The target is protein takeout from ants (Formicidae): MAAKATLIAFLLATIGAITARDIRVPDYNVPSLEPLKLKKLTFTPTNSLRLQASDIDVFGASNYIPHKARADTEKLLYAIDIELPNIIVEGKYEMNGRVLLLPIHGSGGLHGNFSNCIGAVRVLGEKYTEEGVEKIRIKDFNLKISVGHGTLKLDNLFGGEQVLGDVVNNAINNNFDLFMKELLPLVEKALSKAFQNIADNIVQQFSYEQLFPNA

The starting design is a 93-residue minibinder: SEFTEEERKKKEKDLRKIMKAMLDYLKKFKEKEESDDDDDDDDDDDEDEIEFRLVLILYITLVPILDLFAKHNPEFKKEVDAFKEKFDILANQ

Here is the predicted structure of the unmutated complex.
Amino acid sequence: MAAKATLIAFLLATIGAITARDIRVPDYNVPSLEPLKLKKLTFTPTNSLRLQASDIDVFGASNYIPHKARADTEKLLYAIDIELPNIIVEGKYEMNGRVLLLPIHGSGGLHGNFSNCIGAVRVLGEKYTEEGVEKIRIKDFNLKISVGHGTLKLDNLFGGEQVLGDVVNNAINNNFDLFMKELLPLVEKALSKAFQNIADNIVQQFSYEQLFPNA
Amino acid sequence: SEFTEEERKKKEKDLRKIMKAMLDYLKKFKEKEESDDDDDDDDDDDEDEIEFRLVLILYITLVPILDLFAKHNPEFKKEVDAFKEKFDILANQ
């Protein structure tokens, strides 16, 4: 019971580590999940294509529903499934490079609305000693995502050419499940890296005993 | 807004190049799967699968653009219809 509650608090703090929210945890400055703020996500799926999202605000993360929280404090293995009934994503996108011979270039506003999302989070920690104090780092962070339904809109496609931009945005939304099937593995990798870095930065502020006082 | 006839011809020319490049890619990808080389080696690497995924995403967004121009040019429509058929065969087999 206590291990599950601690895992949930740890994962929630990790997810919200750089965001402003109104719920205070004074001793550790845990940021708000509403909105959850992400500075930058970079996707370099090939040497010839770079995709970037920045200034990202995620609304609705504070309505998360935790499921199946599990912890093995001896092995430092933590797992939780997080349901997000509805999230709204606002940010900026940038695409630079090419696919085959087609140059891909664009930047603008990014607007997403996603429902019935499930995030399956698996975290492996590793103990280490720093100046006589036992601490934890994040060795592995794995995120698997499912999205029940959603829409995505990218502003300023084709340099603002409205006809082609509208056609592409409509195609994305009319084929959202197929679009997500191909993109989710890339998104999972980028978010896992981002959340691992956030989690690692948080846990390094505490000793092992502070994080797990009854271990 | 609508394209001028000159703009339409230029876009159709660029779209033909893209359609050819996508089919050529899929033919090479299919030949690699069927090659005498050992297809079970470690070359199931992430880059080949990622590039194939990107080509599928490109196709999903390209088809409505192709259809937009096919409405105004019956000869181009025949080319688009043939492309879709060939793409489906190569990509889903």

The binder's second helix lies against target helices bearing Val167, Val168, Ala171, Leu178 and Phe179, with charged Glu182 and Lys189 alongside. Target loops add Pro45 and a greasy stretch from Leu100 to Leu102, which also meets the binder's first helix. All structures and effects on binding here are computed, not measured, and reflect how a structure prediction model judges the interface.

## Position 50

Problem: Binder Ile50, in the second helix, rests against target Pro45 and Leu186. Is predicted binding preserved, improved or reduced following I50G?

Solution: Improved, and this mutant becomes the working design. Gly50 only grazes target Pro45 and Thr46, and binder Asp46 loses its salt bridge to target Lys189. However, binder Glu47 now packs against target Thr46 and hydrogen-bonds to the Asn47 backbone. Removing bulk probably lets the helix settle against this loop.

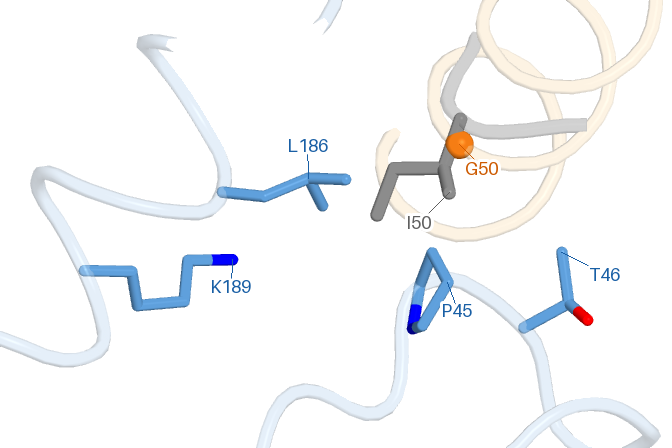
I50G near target Pro45, Thr46, Leu186 and Lys189, with the old side chain gray, the new one orange and target residues blue. Each close-up shows one of several predicted models, with close polar atoms joined by dashes; some don't hold up in repeat predictions, and the text doesn't count them.

## Position 3

Problem: Binder Phe3, in the N-terminal loop, contacts target Leu164. Would you expect F3Y to loosen the hold?

Solution: No, the predicted hold is about the same, so Phe3 stays. Tyr3 hydrogen-bonds to target Glu161, which also pairs with binder Lys11. These polar gains may simply offset the lost contacts of the ring with Leu164 and of binder Ala21 with target Leu101.

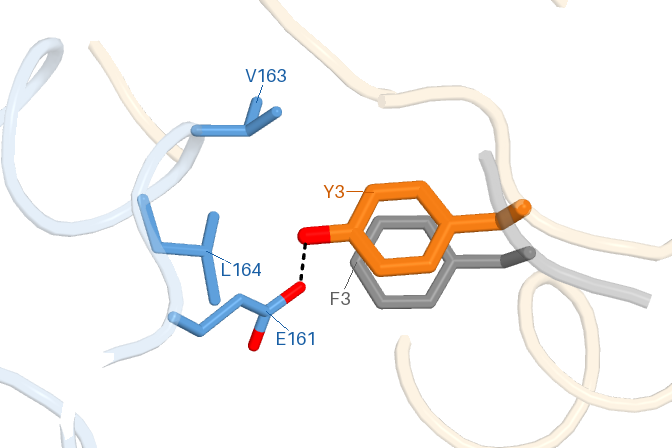
F3Y beside target Glu161, Val163 and Leu164.

## Positions 53, 65 and 68

Problem: Along the binder's second helix, Arg53 meets target Glu182 and Pro185, Ile65 meets Val168, and Leu68 brushes Val163 and Leu164. How would you rate R53Q, I65L and L68G together?

Solution: Very harmful, the prediction says, and they are dropped. The mutant cannot be placed reliably on the target. Losing a charge near Glu182 or stripping away hydrophobic cover could matter, but no single mutation can be blamed.

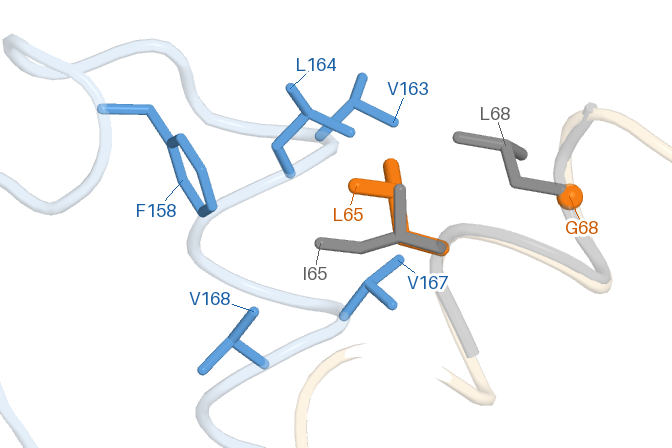
I65L and L68G laid onto the earlier pose, near target Phe158, Val163, Leu164, Val167 and Val168.

## Position 51

Problem: Binder Glu51, in the second helix, lies against target Leu100. After E51Q, is the binder predicted to bind more or less avidly?

Solution: More avidly, it seems, and the working design takes Gln51. Its side chain now packs against target Thr46. A neutral amide is plausibly easier than a carboxylate to tuck between these uncharged loops.

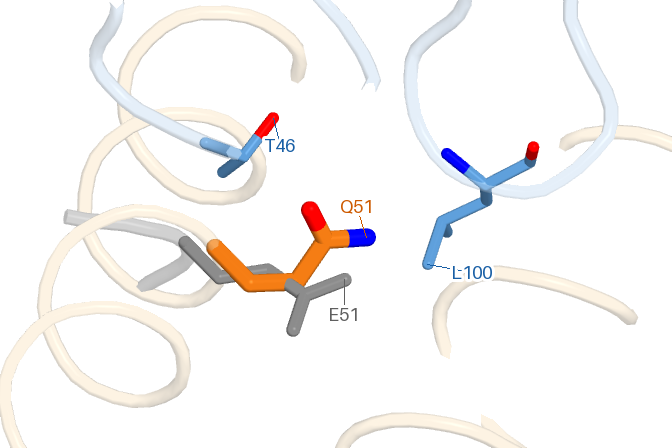
E51Q with target Thr46 and Leu100.

## Position 68

Problem: Binder Leu68 lightly touches target Val163, Leu164 and Val167. Compare the L68F mutant with the working design: which is predicted to bind more tightly?

Solution: The working design, which keeps Leu68. Phe68 packs against Val163 alone, so the rigid ring may suit this patch less well than leucine does.

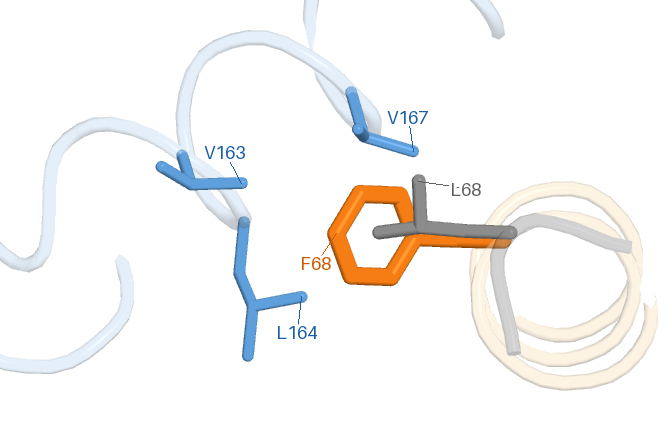
L68F facing target Val163, Leu164 and Val167.

## Positions 2, 57 and 64

Problem: Binder Glu2, in the N-terminal loop, has no lasting target contact. In the second helix, Ile57 meets target Glu182 and Pro64 meets Ala171. Would E2P, I57M and P64G make a stronger or weaker candidate?

Solution: Stronger, by prediction, and all three are carried forward. Pro2 contacts target Val163, Met57 reaches Phe179 and Leu183 as well as Glu182, and Gly64 skims Val167 and Ala171. Binder Ile60 and Thr61 gain target Phe179 and Ile172, respectively. Flexible methionine and the removal of a helix proline may improve the fit, though the credit cannot be divided.

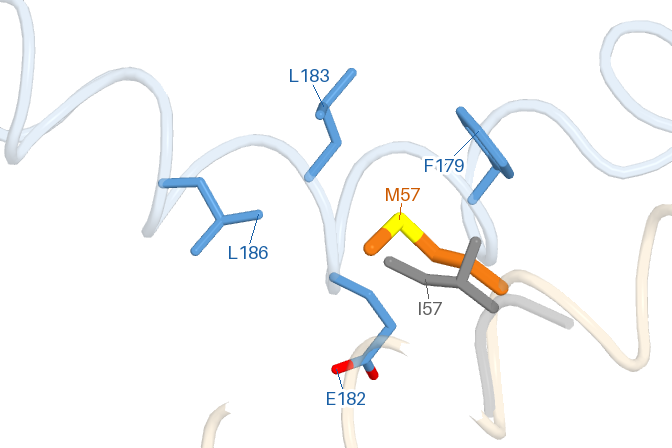
I57M among target Phe179, Glu182, Leu183 and Leu186.

## Positions 47, 54 and 60

Problem: Binder Glu47 holds target Thr46 and Asn47. Further along the helix, Leu54 nestles among target Pro45, Thr46, Leu49 and Val99, and Ile60 contacts Asn175, Leu178 and Phe179. Do E47M, L54I and I60P preserve, improve or reduce predicted binding?

Solution: They reduce it sharply and are discarded. No dependable complex emerges. Methionine cannot make glutamate's hydrogen bond, isoleucine reshapes a well-surrounded side chain, and proline can kink a helix; any could contribute.

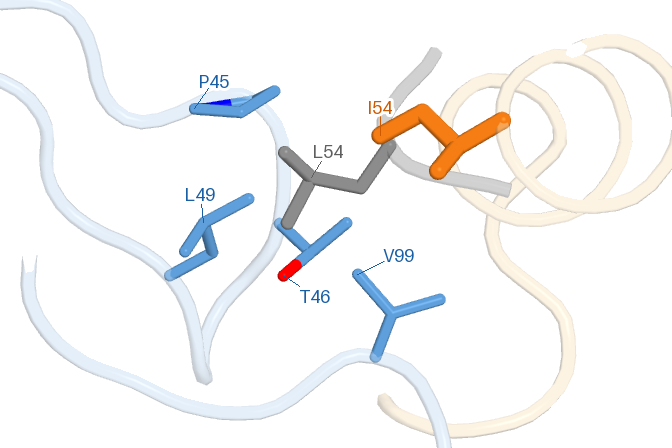
L54I among target Pro45, Thr46, Leu49 and Val99.

## Positions 47, 60 and 64

Problem: Binder Glu47 and Ile60 keep those same partners, while Gly64 sits lightly on target Val167 and Ala171. Would you expect E47F, I60L and G64Q to loosen the hold?

Solution: Yes, the predicted hold loosens greatly, so none is kept. With the binder's position uncertain, we can only suspect the lost hydrogen bond at 47, the altered shape at 60 or crowding at 64.

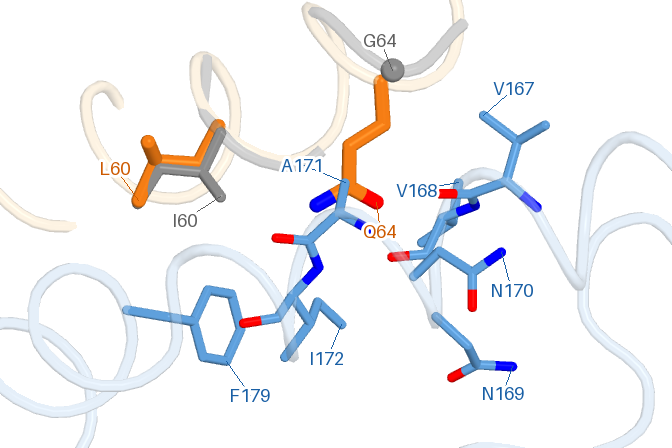
I60L and G64Q laid onto the earlier pose, near target Val167, Val168, Ala171, Ile172 and Phe179.

## Positions 3, 47 and 56

Problem: Binder Phe3 touches target Leu164, Glu47 bonds to the Asn47 backbone, and Leu56, in the second helix, leans on Glu182. Rate F3M, E47K and L56V as a modification.

Solution: Most likely very harmful to predicted binding, and the working design stands. The model finds no convincing arrangement. Lysine cannot accept a hydrogen bond as glutamate does, although the lost ring at 3 and shorter side chain at 56 are also suspects.

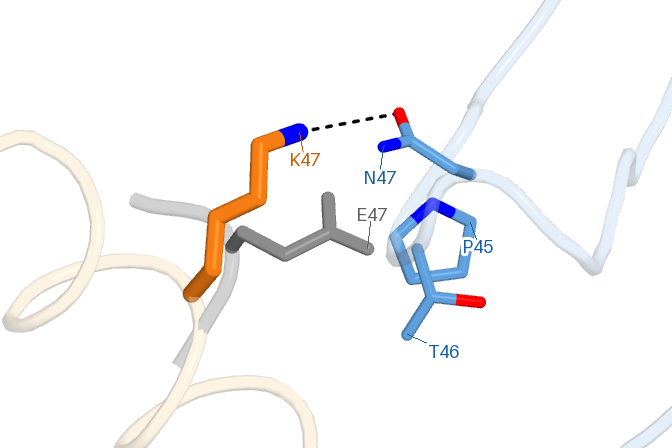
E47K beside target Pro45, Thr46 and Asn47.

## Positions 50, 61 and 68

Problem: In the binder's second helix, Gly50 grazes target Pro45 and Thr46, Thr61 fits against Val168 and Ile172, and Leu68 brushes Val163, Leu164 and Val167. After G50H, T61Y and L68F, is predicted binding more or less avid?

Solution: Far less avid, with no trustworthy placement, and the mutant is set aside. L68F was already unfavorable alone, and further rings at 50 and 61 may prop the helix away from the target.

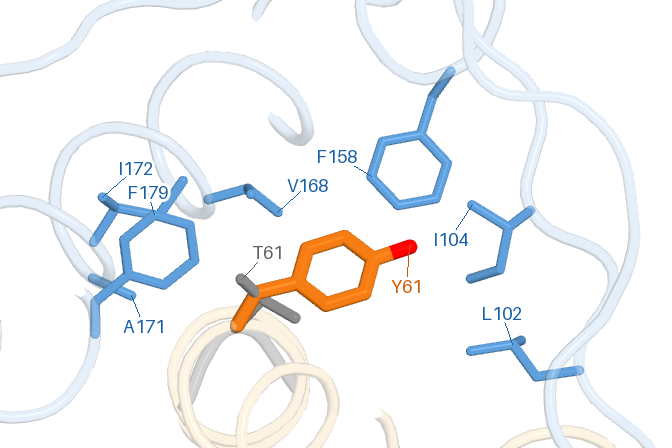
T61Y near target Leu102, Phe158, Val168, Ile172 and Phe179.

## Positions 66, 88 and 91

Problem: Binder Leu66, in the second helix, and Asp88 and Ala91, in the third, make no consistent target contact. Which is predicted to bind more tightly, the working design or the mutant with L66S, D88E and A91K?

Solution: The mutant, which becomes the working design. The new residues also stay clear of the target, but binder Ile60 gains target Ala171, Leu68 settles onto Val167, and Phe69 reaches Leu164. The effect is presumably indirect, and the contacts do not reveal which mutation causes it.

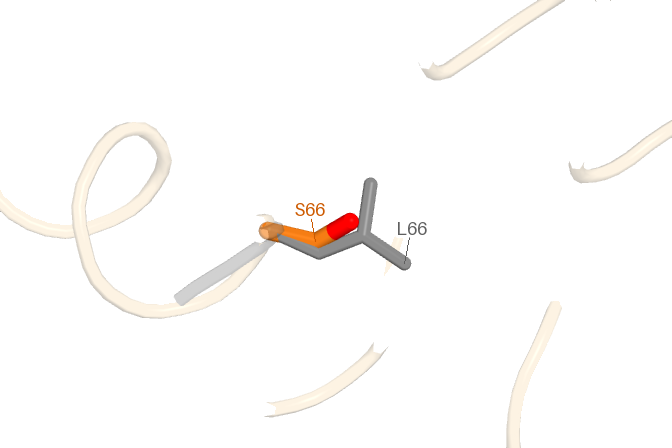
L66S, with no target residue close enough to draw.

## Positions 3, 47 and 60

Problem: Binder Phe3 covers target Val163 and Leu164, Glu47 holds Thr46 and Asn47, and Ile60 spans Ala171, Asn175, Leu178 and Phe179. Would F3V, E47S and I60M make a stronger or weaker candidate?

Solution: Much weaker, according to the prediction, so all are dropped. No binding arrangement is credible. Valine and serine may be too short to reach the old partners, and methionine's part cannot be separated from theirs.

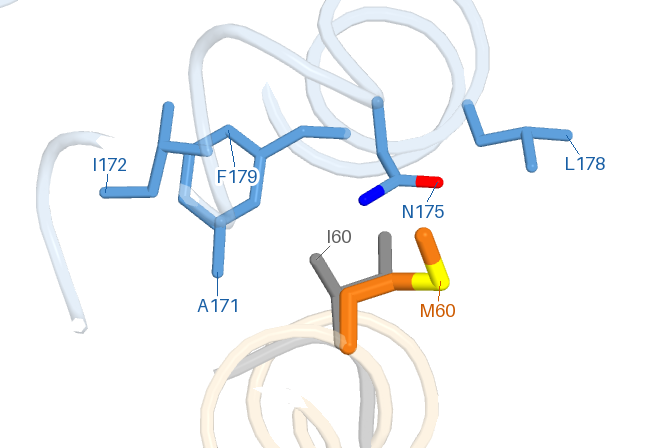
I60M laid onto the earlier pose, near target Ala171, Ile172, Asn175, Leu178 and Phe179.

## Positions 55, 58 and 61

Problem: In the binder's second helix, Val55 contacts target Leu100, Leu58 contacts Val99 and Leu102, and Thr61 contacts Val168 and Ile172. Is predicted binding preserved, improved or reduced following V55Q, L58I and T61L?

Solution: Greatly reduced, and nothing is carried forward. The binder no longer docks with any certainty. Adding polarity, shifting a branch and adding bulk all at once probably disrupts this hydrophobic fit.

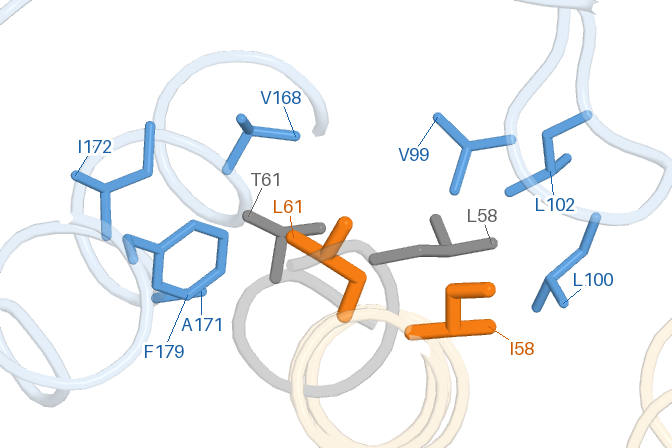
T61L and L58I near target Val99, Leu100, Leu102, Val168 and Ile172.

## Positions 3, 47 and 58

Problem: Binder Phe3 lies on target Val163 and Leu164, Glu47 bonds to the Asn47 backbone, and Leu58 rests on Val99 and Leu102. Would you expect F3H, E47D and L58E to loosen the hold?

Solution: Yes, it is predicted to loosen, and the working design stays. His3 makes no lasting contact, and binder Pro2 and Phe69 lose target Val163 and Leu164. Glu58 keeps leucine's partners but puts a charge against them. Asp47 still hydrogen-bonds to target Asn47, which may explain why the loss is milder than in the earlier mutants that replace Glu47.

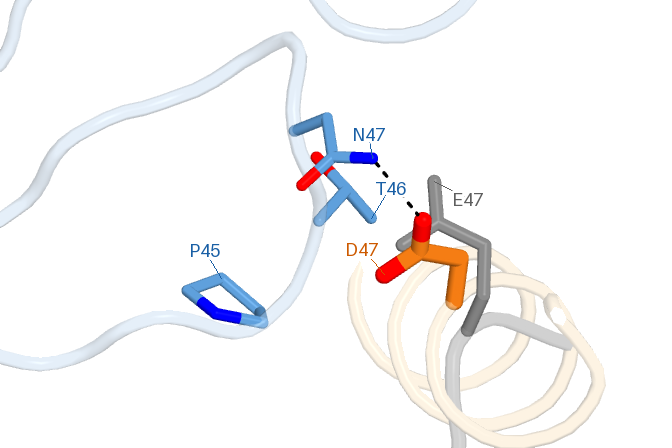
E47D beside target Pro45, Thr46 and Asn47.

## Position 47

Problem: Binder Glu47 packs against target Thr46 and Asn47 and hydrogen-bonds to the latter's backbone. How would you rate E47L alone?

Solution: Very harmful to predicted binding, so Glu47 remains. Leu47 has no stable target contact, binder Thr61 loses target Ile172, and binder Arg53 trades its salt bridge with Glu182 for a backbone hydrogen bond. Glu47 appears to anchor the helix, and its loss might account for much of the damage in earlier combinations.

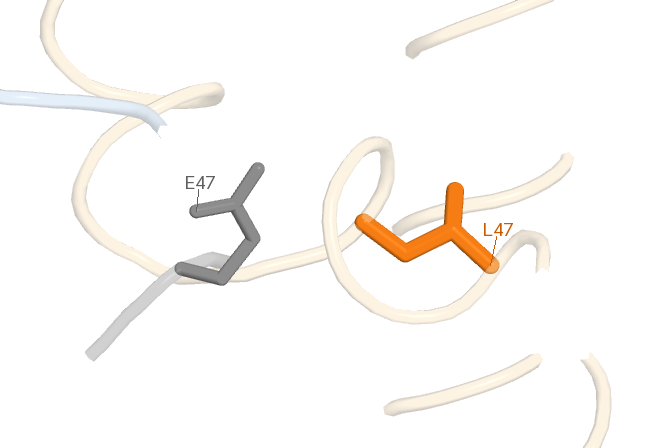
E47L with the old binder laid onto the new pose and no target residue close enough to draw.

## Positions 21, 25 and 80

Problem: In the binder's first helix, Ala21 grazes target Leu100 and Tyr25 packs against it; Val80, in the third, has no regular target contact. After A21D, Y25F and V80T, is predicted binding more or less avid?

Solution: Apparently neither, and the working design is retained. Phe25 still meets Leu100, suggesting that the hydroxyl is dispensable. Asp21 only skims Leu100 and Leu101, Thr80 stays off the target, and small gains and losses elsewhere may cancel.

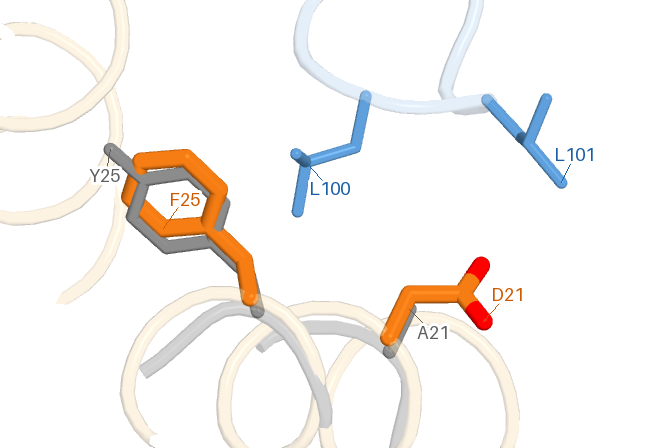
Y25F and A21D beside target Leu100 and Leu101.

## What the target wants

The best design carries E2P, I50G, E51Q, I57M, P64G, L66S, D88E and A91K, and is predicted to bind far better than the start: SPFTEEERKKKEKDLRKIMKAMLDYLKKFKEKEESDDDDDDDDDDDEDEGQFRLVLMLYITLVGISDLFAKHNPEFKKEVDAFKEKFEILKNQ

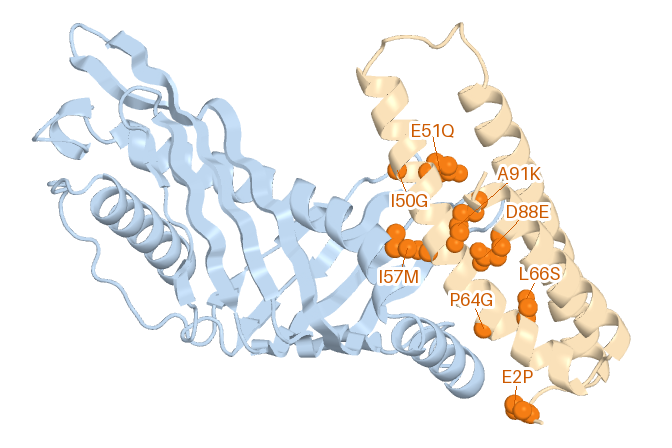
The final complex, with the target pale blue, the binder pale orange and side chains that differ from the start as orange spheres.

The predictions favor a largely hydrophobic second helix with a polar anchor. Binder Glu47 supplies the anchor at target Thr46 and Asn47, helped by tiny Gly50 and neutral Gln51, while binder Arg53 forms a salt bridge with target Glu182.

The hydrophobic face uses binder Leu54, Val55 and Leu58 against the target loops, and Met57, Ile60, compact Thr61, Ile65, Leu68 and Phe69 against the target helices. Most of these are changed only in groups, if at all, so their individual needs are less certain. At the edges, either phenylalanine or tyrosine appears acceptable at binder positions 3 and 25.

The predictions argue most clearly against a hydrophobic replacement for Glu47, restored bulk at 50, a negative charge at 51 and phenylalanine at 68. More tentatively, they discourage large side chains at 61 and 64 and polar ones at 55 and 58.